A tryptophan sits on one of the helices that form this site on small ribosomal subunit protein uS7 from Desulfotalea psychrophila. The rest of the site mixes charged, polar and nonpolar side chains, mostly on helices, with a few on strands and loops.

Target sequence: MSRRKTIEKRPVTPDPRFNSVLVAKFTNGLMERGKKSLAQRIFYDAMDLVADRMKDEEPLTVFEEAMEKVRPRVEVKSRRVGGATYQVPMEIRQARRNALAIRWIISYAKSRSGKCMSEKLASEVMDAFNNRGAAVKKRDDTHRMAEANKAFAHYRW

Starting minibinder, 65 residues: ESEEEREERARRLAQEVYNFLLNRYGNVEELGRDENGIYYFRFKDGSVWYVPPEDLERLLDILQR

In silico complex, binder last:
């Protein structure tokens, strides 16, 4: 029997405005070169834009719903069996679902035209809330790739 | 169909998949082929899809519908 000490994850402190661990994790994903204050400003400015454009919605609710729309349930992983390569559908554990949704929203916000990251992020978040935009399309296509390979589900590990 | 014809068709299908992804996202970065003949599509978000040549037509059909 092998015993290994598991290193406990450092707890993520909730953000100071919304008191949300999810917002804190998202802001960590926005951070470049350790510039947490800049990442927070970008996110909060984006939430102010959401609040201004969607006056009937709380910005935190819009963000949480956008995250839920982008979170993938299943993806393919490559597996080599007997010299052949297969794309095997795999369910995604919760921590990775969150990480992928954060990554996709940020990546595809950055890809938008425009100068201001806060505006690009607000637009991507609002589109995702409405089940639109490139991050939601990435989730959809990730699921379609898994569906296309469901015949290989028996190679799951 | 000759081996050369199969390989040419696979290249055309891979290009069609790439063009579809590029039009849909505007940010797919690379179509390539590894040493084992497996095609790969790298996305700007850092994710990569690996697709054997025989699977390209099915993938294109699924993506278009």
């Amino acid at each position: 029997m092998s015993r290994r000490k598991t290193i406990e994850k450092r707890p993520v402190t909730p953000d100071p405005r919304f008191n949300s661990v999810l917002v804190a994790k998202f802001t960590n994903g926005l951070m470049e070169r350790g510039k947490k204050s800049l990442a927070q400003r970008i996110f909060y400015d984006a939430m102010d834009l959401v609040a201004d454009r969607m006056k009937d919605e709380e910005p935190l609710t819009v963000f949480e719903e956008a995250m839920e729309k982008v979170r993938p349930r299943v993806e393919v992983k490559s597996r080599r069996v007997g010299g052949a390569t297969y794309q095997v559908p795999m369910e995604i554990r919760q921590a990775r679902r969150n990480a992928l949704a954060i990554r996709w929203i940020i990546s595809y916000a950055k890809s938008r035209s425009g100068k201001c990251m806060s505006e690009k992020l607000a637009s991507e978040v609002m589109d995702a809330f409405n089940n639109r935009g490139a991050a939601v399309k990435k989730r959809d296509d990730t699921h379609r790739m898994a569906e296309a390979n469901k015949a290989f589900a028996h190679y799951r590990w | 169909e000759s081996e050369e014809e199969r390989e040419e068709r696979a290249r055309r299908l891979a290009q069609e998949v790439y063009n579809f992804l590029l039009n849909r996202y505007g940010n797919v970065e690379e179509l390539g082929r590894d040493e084992n003949g497996i095609y790969y599509f790298r996305f700007k978000d850092g994710s990569v899809w690996y697709v054997p040549p025989e699977d390209l037509e099915r993938l294109l059909d699924i993506l278009q519908r």

All structures and changes in binding described here are computed predictions, and none is measured. Each variant is made from the parent sequence, the best design so far, and compared with it. Mutations are always in the binder.

## Variant 1: Y25F/R58K

Loop residue Y25 lies against target Y108, K137 and K138, hydrogen-bonding to the lysine backbones and D141. R58, in helix 2, bonds to target N149 and the A148 backbone. The variant underperforms in silico and has no reliable placement. Lost hydrogen bonds at either position could be responsible.

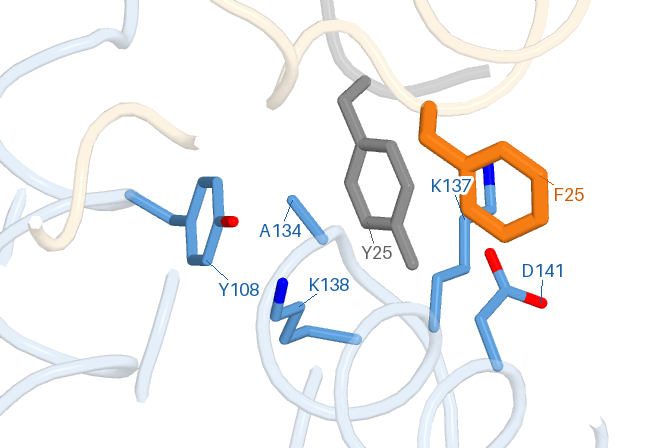
Y25F laid onto the parent pose near target Y108, K137, K138 and D141, with the old side chain gray, the new one orange and target residues blue. Each close-up shows one of several predicted models, with close polar atoms joined by dashes; the text goes by what most predictions agree on, which may be fewer bonds.

## Variant 2: L59A

L59, in helix 2, rests on target M145. With alanine there, the design underperforms in silico. Its position on the target is uncertain, probably because a methyl group is too short to cover the methionine.

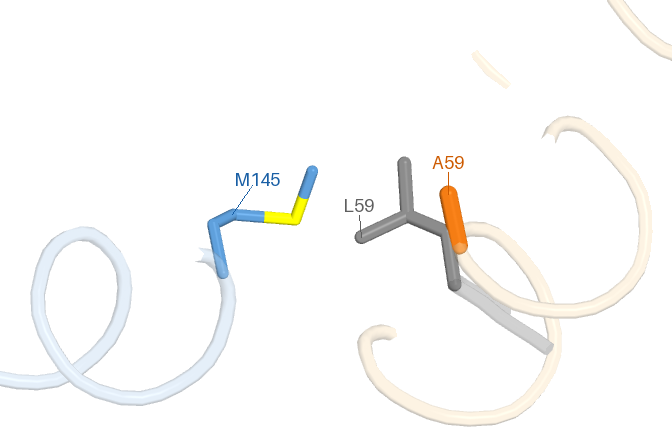
L59A beside target M145.

## Variant 3: F43V

F43, in strand 2, only grazes target Y108 and K138. Valine underperforms by a wide margin in silico, and no convincing complex forms. Such light contacts hardly explain the loss, so the ring may instead support the binder's own fold.

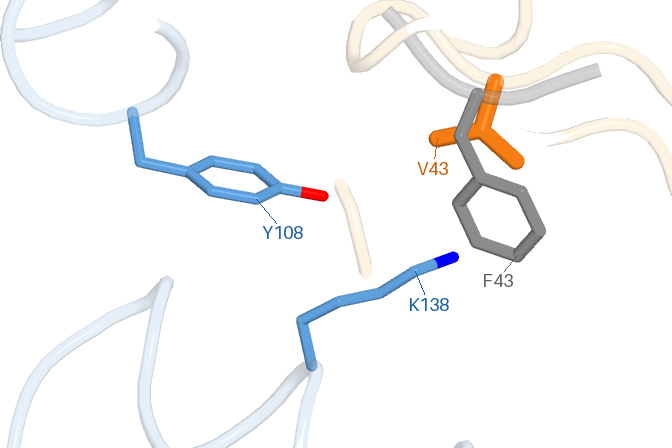
F43V near target Y108 and K138.

## Variant 4: R24E/N36Y

R24, in helix 1, lies against target K137 and forms a salt bridge with D141, close to R144. Loop residue N36 touches target R80. In silico, the pair underperforms badly and yields no dependable pose. Glutamate facing D141 would plausibly be repelled, though the tyrosine may also contribute.

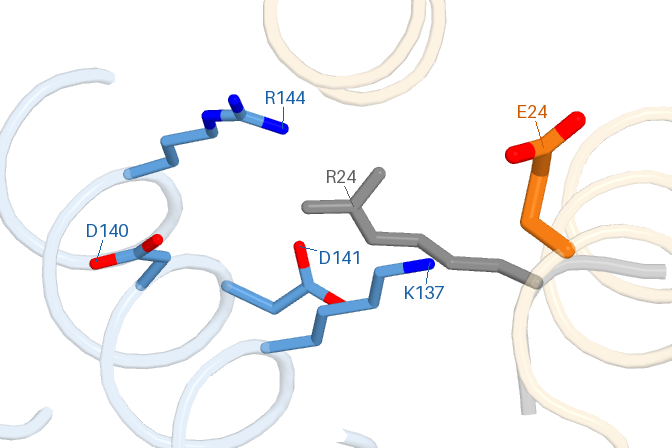
R24E among target K137, D140, D141 and R144.

## Variant 5: Y50F

Y50, in strand 3, makes a backbone hydrogen bond to target Q87. The variant roughly matches the parent sequence in silico and is not adopted. F50 keeps the bond, which needs no side-chain hydroxyl.

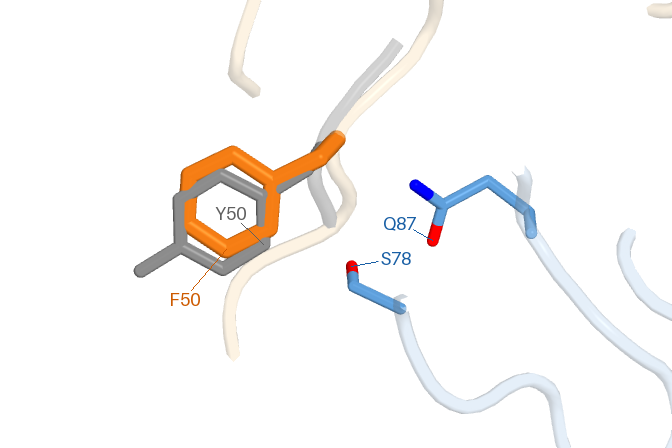
Y50F near target S78 and Q87.

## Variant 6: R24Y

Tyrosine replaces the arginine that touches target K137 and pairs with D141. It underperforms heavily in silico, leaving the binding mode unresolved. This isolates position 24 and suggests that a bulky polar ring cannot substitute for a flexible, positively charged side chain.

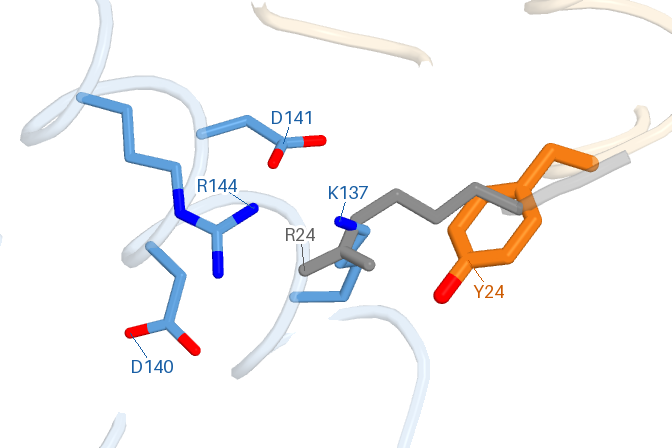
R24Y with target K137, D140, D141 and R144.

## Variant 7: F20Y/Y40W

Neither F20 in helix 1 nor Y40 in strand 2 has a persistent target contact. The variant outperforms the parent sequence in silico, and both mutations carry forward.

Y20 hydrogen-bonds to target R144, while W40 makes no lasting contact. Binder I62 and L63 gain packing against target E147 and R144 respectively, and binder R65 forms a salt bridge with E147. Binder Y25 loses its packing against target Y108 and K138 and its bond to the K137 backbone. The new hydroxyl may help, but its effect cannot be separated from that of W40.

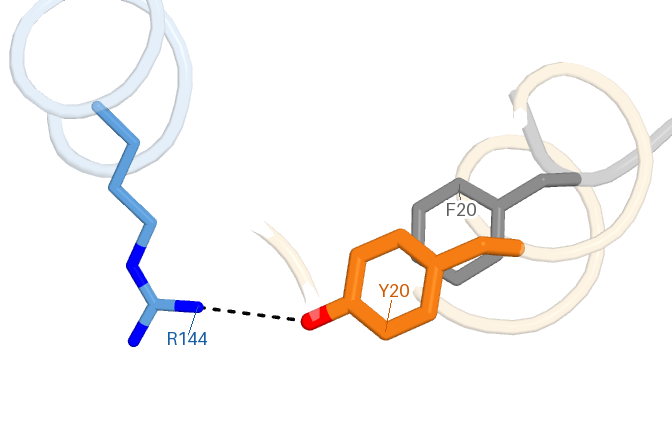
F20Y beside target R144.

## Variant 8: D55Q

D55, in helix 2, just brushes target N149 and F152. Glutamine outperforms it in silico and joins the parent sequence. Q55 lies against F152, probably because a longer, neutral side chain reaches and suits the aromatic ring better than a short carboxylate.

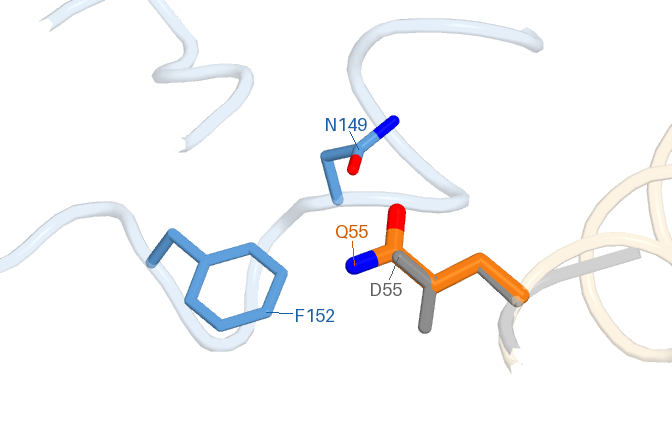
D55Q near target N149 and F152.

## Variant 9: Y50F/Q55D

Y50 now only skims target S78, Q87 and M145, while Q55 rests on F152. The combination underperforms sharply in silico. The binder shifts: F50 meets target Y155, R156 and W157, D55 bonds to Y155, and binder D45 loses its salt bridge to target K138. The earlier single mutations point toward the return to aspartate as a cause, although the two changes may interact.

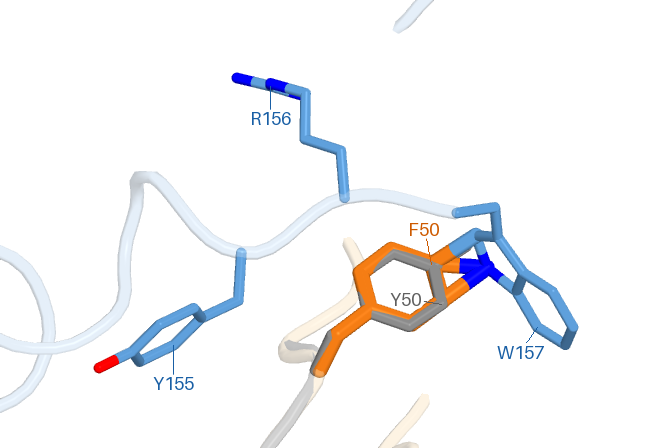
Y50F near target Y155, R156 and W157, with the old binder laid onto the new pose.

## Variant 10: R24E/N27F

R24 touches target K137 and pairs with D141, and loop residue N27 leans on target Y108. This variant also underperforms greatly in silico. F27 spreads across target Y108, A134 and K137, but E24 has no stable contact, and binder R65 loses its bridge to target E147. Losing the arginine is the likely cost, consistent with variants 4 and 6, though F27 is not tested alone.

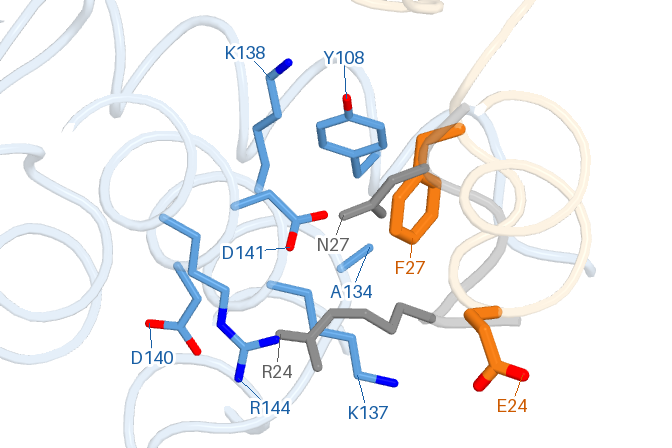
R24E/N27F with target Y108, A134, K137, D141 and R144.

## Variant 11: D45M/I62D

Loop residue D45 touches target R103, hydrogen-bonds to W104 and Y108, and forms a salt bridge with K138. I62, in helix 2, covers target R144, E147 and A148. The design underperforms severely in silico and cannot be placed with confidence. Either mutation could explain this: one removes a well-paired charge, and the other swaps nonpolar packing for an acid near E147.

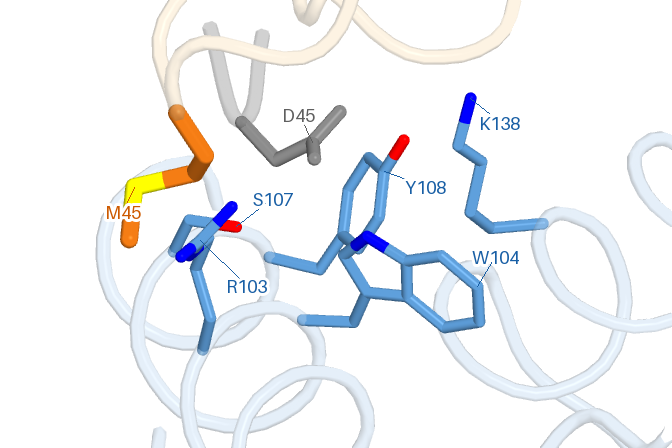
D45M among target R103, W104, Y108 and K138.

## Variant 12: F43V/R58K

In this parent sequence, F43 contacts target K138, and R58 lies on target A148 near the positively charged K150. The pair underperforms by a large margin in silico, with no clear bound arrangement. F43V alone behaves similarly in variant 3, so little can be inferred about lysine at 58.

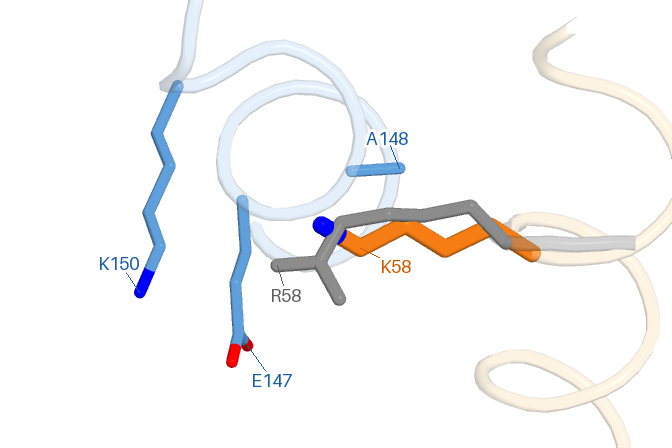
R58K near target E147, A148 and K150.

## Variant 13: V17I/V48T

V17 in helix 1 and V48 in strand 3 both lack steady contact with the target. The variant outperforms in silico and becomes the parent sequence. Neither new residue engages the target, while binder L21 loses contact with target D141 and binder D45 loses its bond to target W104. The contacts do not explain the gain; an adjustment within the binder's fold is possible.

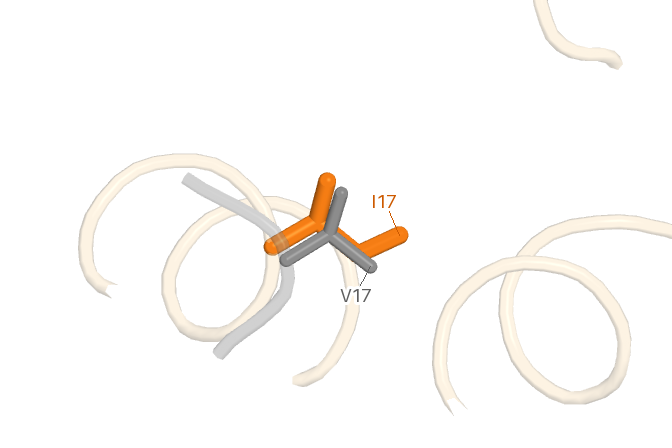
V17I, with no target residue close enough to draw.

## Variant 14: L63I

L63, in helix 2, packs against target R144 and makes a backbone hydrogen bond to it. In silico, isoleucine underperforms substantially. The backbone bond survives, but the packing disappears, as does that of binder R58 against target A148. Isoleucine branches closer to the backbone, which may limit its reach or disturb the helix.

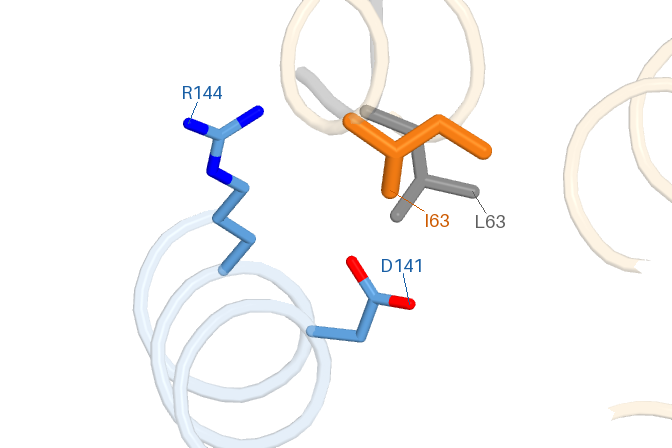
L63I beside target D141 and R144.

## Variant 15: Y25F

Y25 now lies against target A134 and K137 and hydrogen-bonds to D141. Without its hydroxyl, the design underperforms heavily in silico. F25 packs against target G133, A134 and K137 but cannot bond to D141, and binder D45 trades its hydrogen bond with target Y108 for one with W104. Since the ring still packs, the missing bond to D141 is the likely cause.

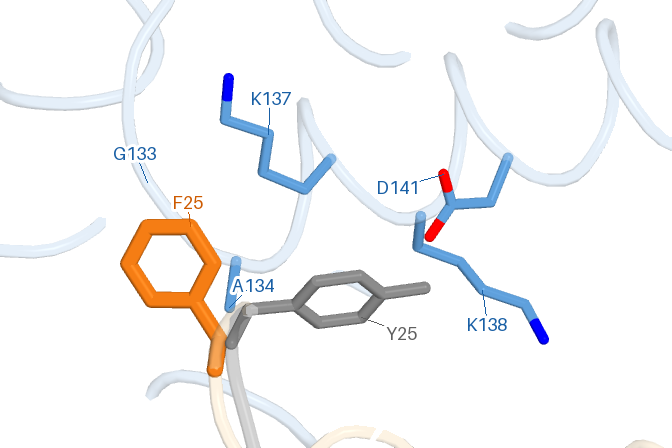
Y25F with target G133, A134, K137 and D141.

## Variant 16: F43D

F43 makes only glancing contact with target Y108 and K138. Aspartate underperforms drastically in silico and gives no trustworthy pose, despite the nearby lysine. As with valine, losing a large hydrophobic ring may weaken the structure behind the interface.

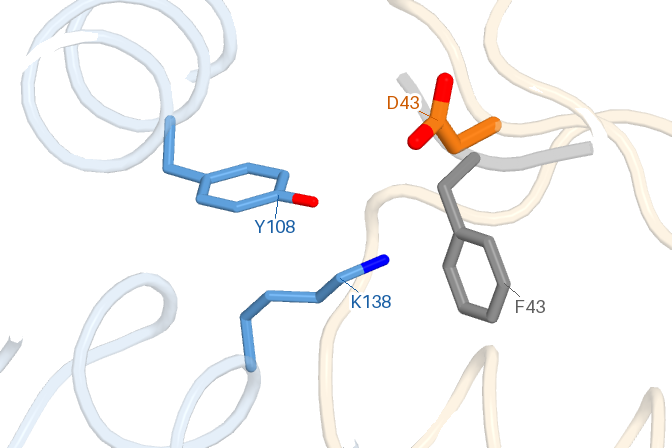
F43D laid onto the parent pose near target Y108 and K138.

## Variant 17: N27V/L59K

N27 touches and hydrogen-bonds to target Y108, while L59 rests on target M145 and A148. The variant underperforms by a wide margin in silico, and its placement is unresolved. Valine cannot make the side-chain bond, and lysine brings charge to a nonpolar patch, so either may be responsible.

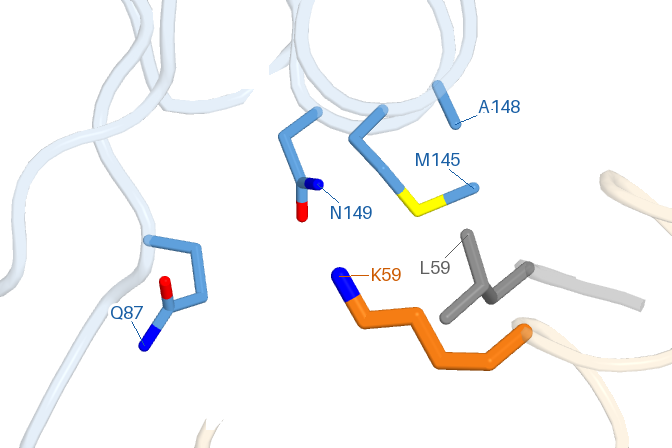
L59K near target Q87, M145, A148 and N149.

## Final design

The best design is variant 13, which carries V17I/F20Y/Y40W/V48T/D55Q. It far outperforms the starting design in silico, and its interface is predicted with confidence.

Final sequence: ESEEEREERARRLAQEIYNYLLNRYGNVEELGRDENGIYWFRFKDGSTWYVPPEQLERLLDILQR

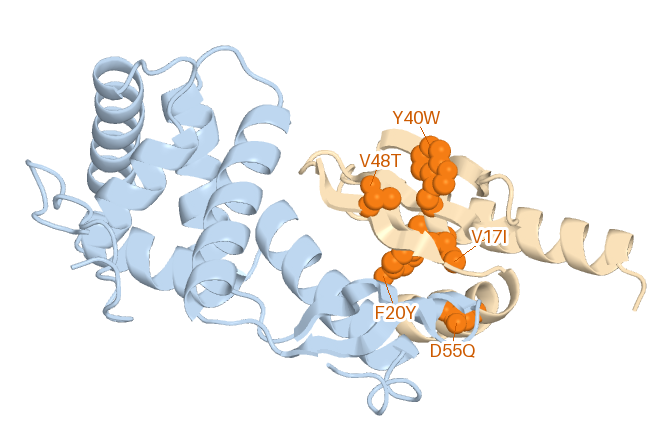
The final complex, with the target pale blue, the binder pale orange and side chains that differ from the start as orange spheres.

## What the predictions favor

The predictions favor specific polar partners for target D141: arginine at binder position 24, which also pairs with target D140, and tyrosine at 25 with its hydroxyl intact. Nearby, binder D45 and S47 engage target K138, and binder D45 and N27 bond to target Y108, although none of these is tested alone.

Along the target helix from R144 to A148, the models favor nonpolar packing, with leucines at binder positions 59 and 63 alongside W49 and I62. Binder R58 bonds to the target A148 backbone, and binder R65 pairs with target E147. Glutamine at 55 suits target F152 better than aspartate, while position 50 meets target Q87 through a backbone bond.

Behind the interface, the predictions favor keeping binder F43 and the pairs Y20/W40 and I17/T48, whose individual contributions are unknown. They disfavor replacing R24, removing the Y25 hydroxyl, shortening L59, changing the branching of L63, or putting a small or acidic residue at 43.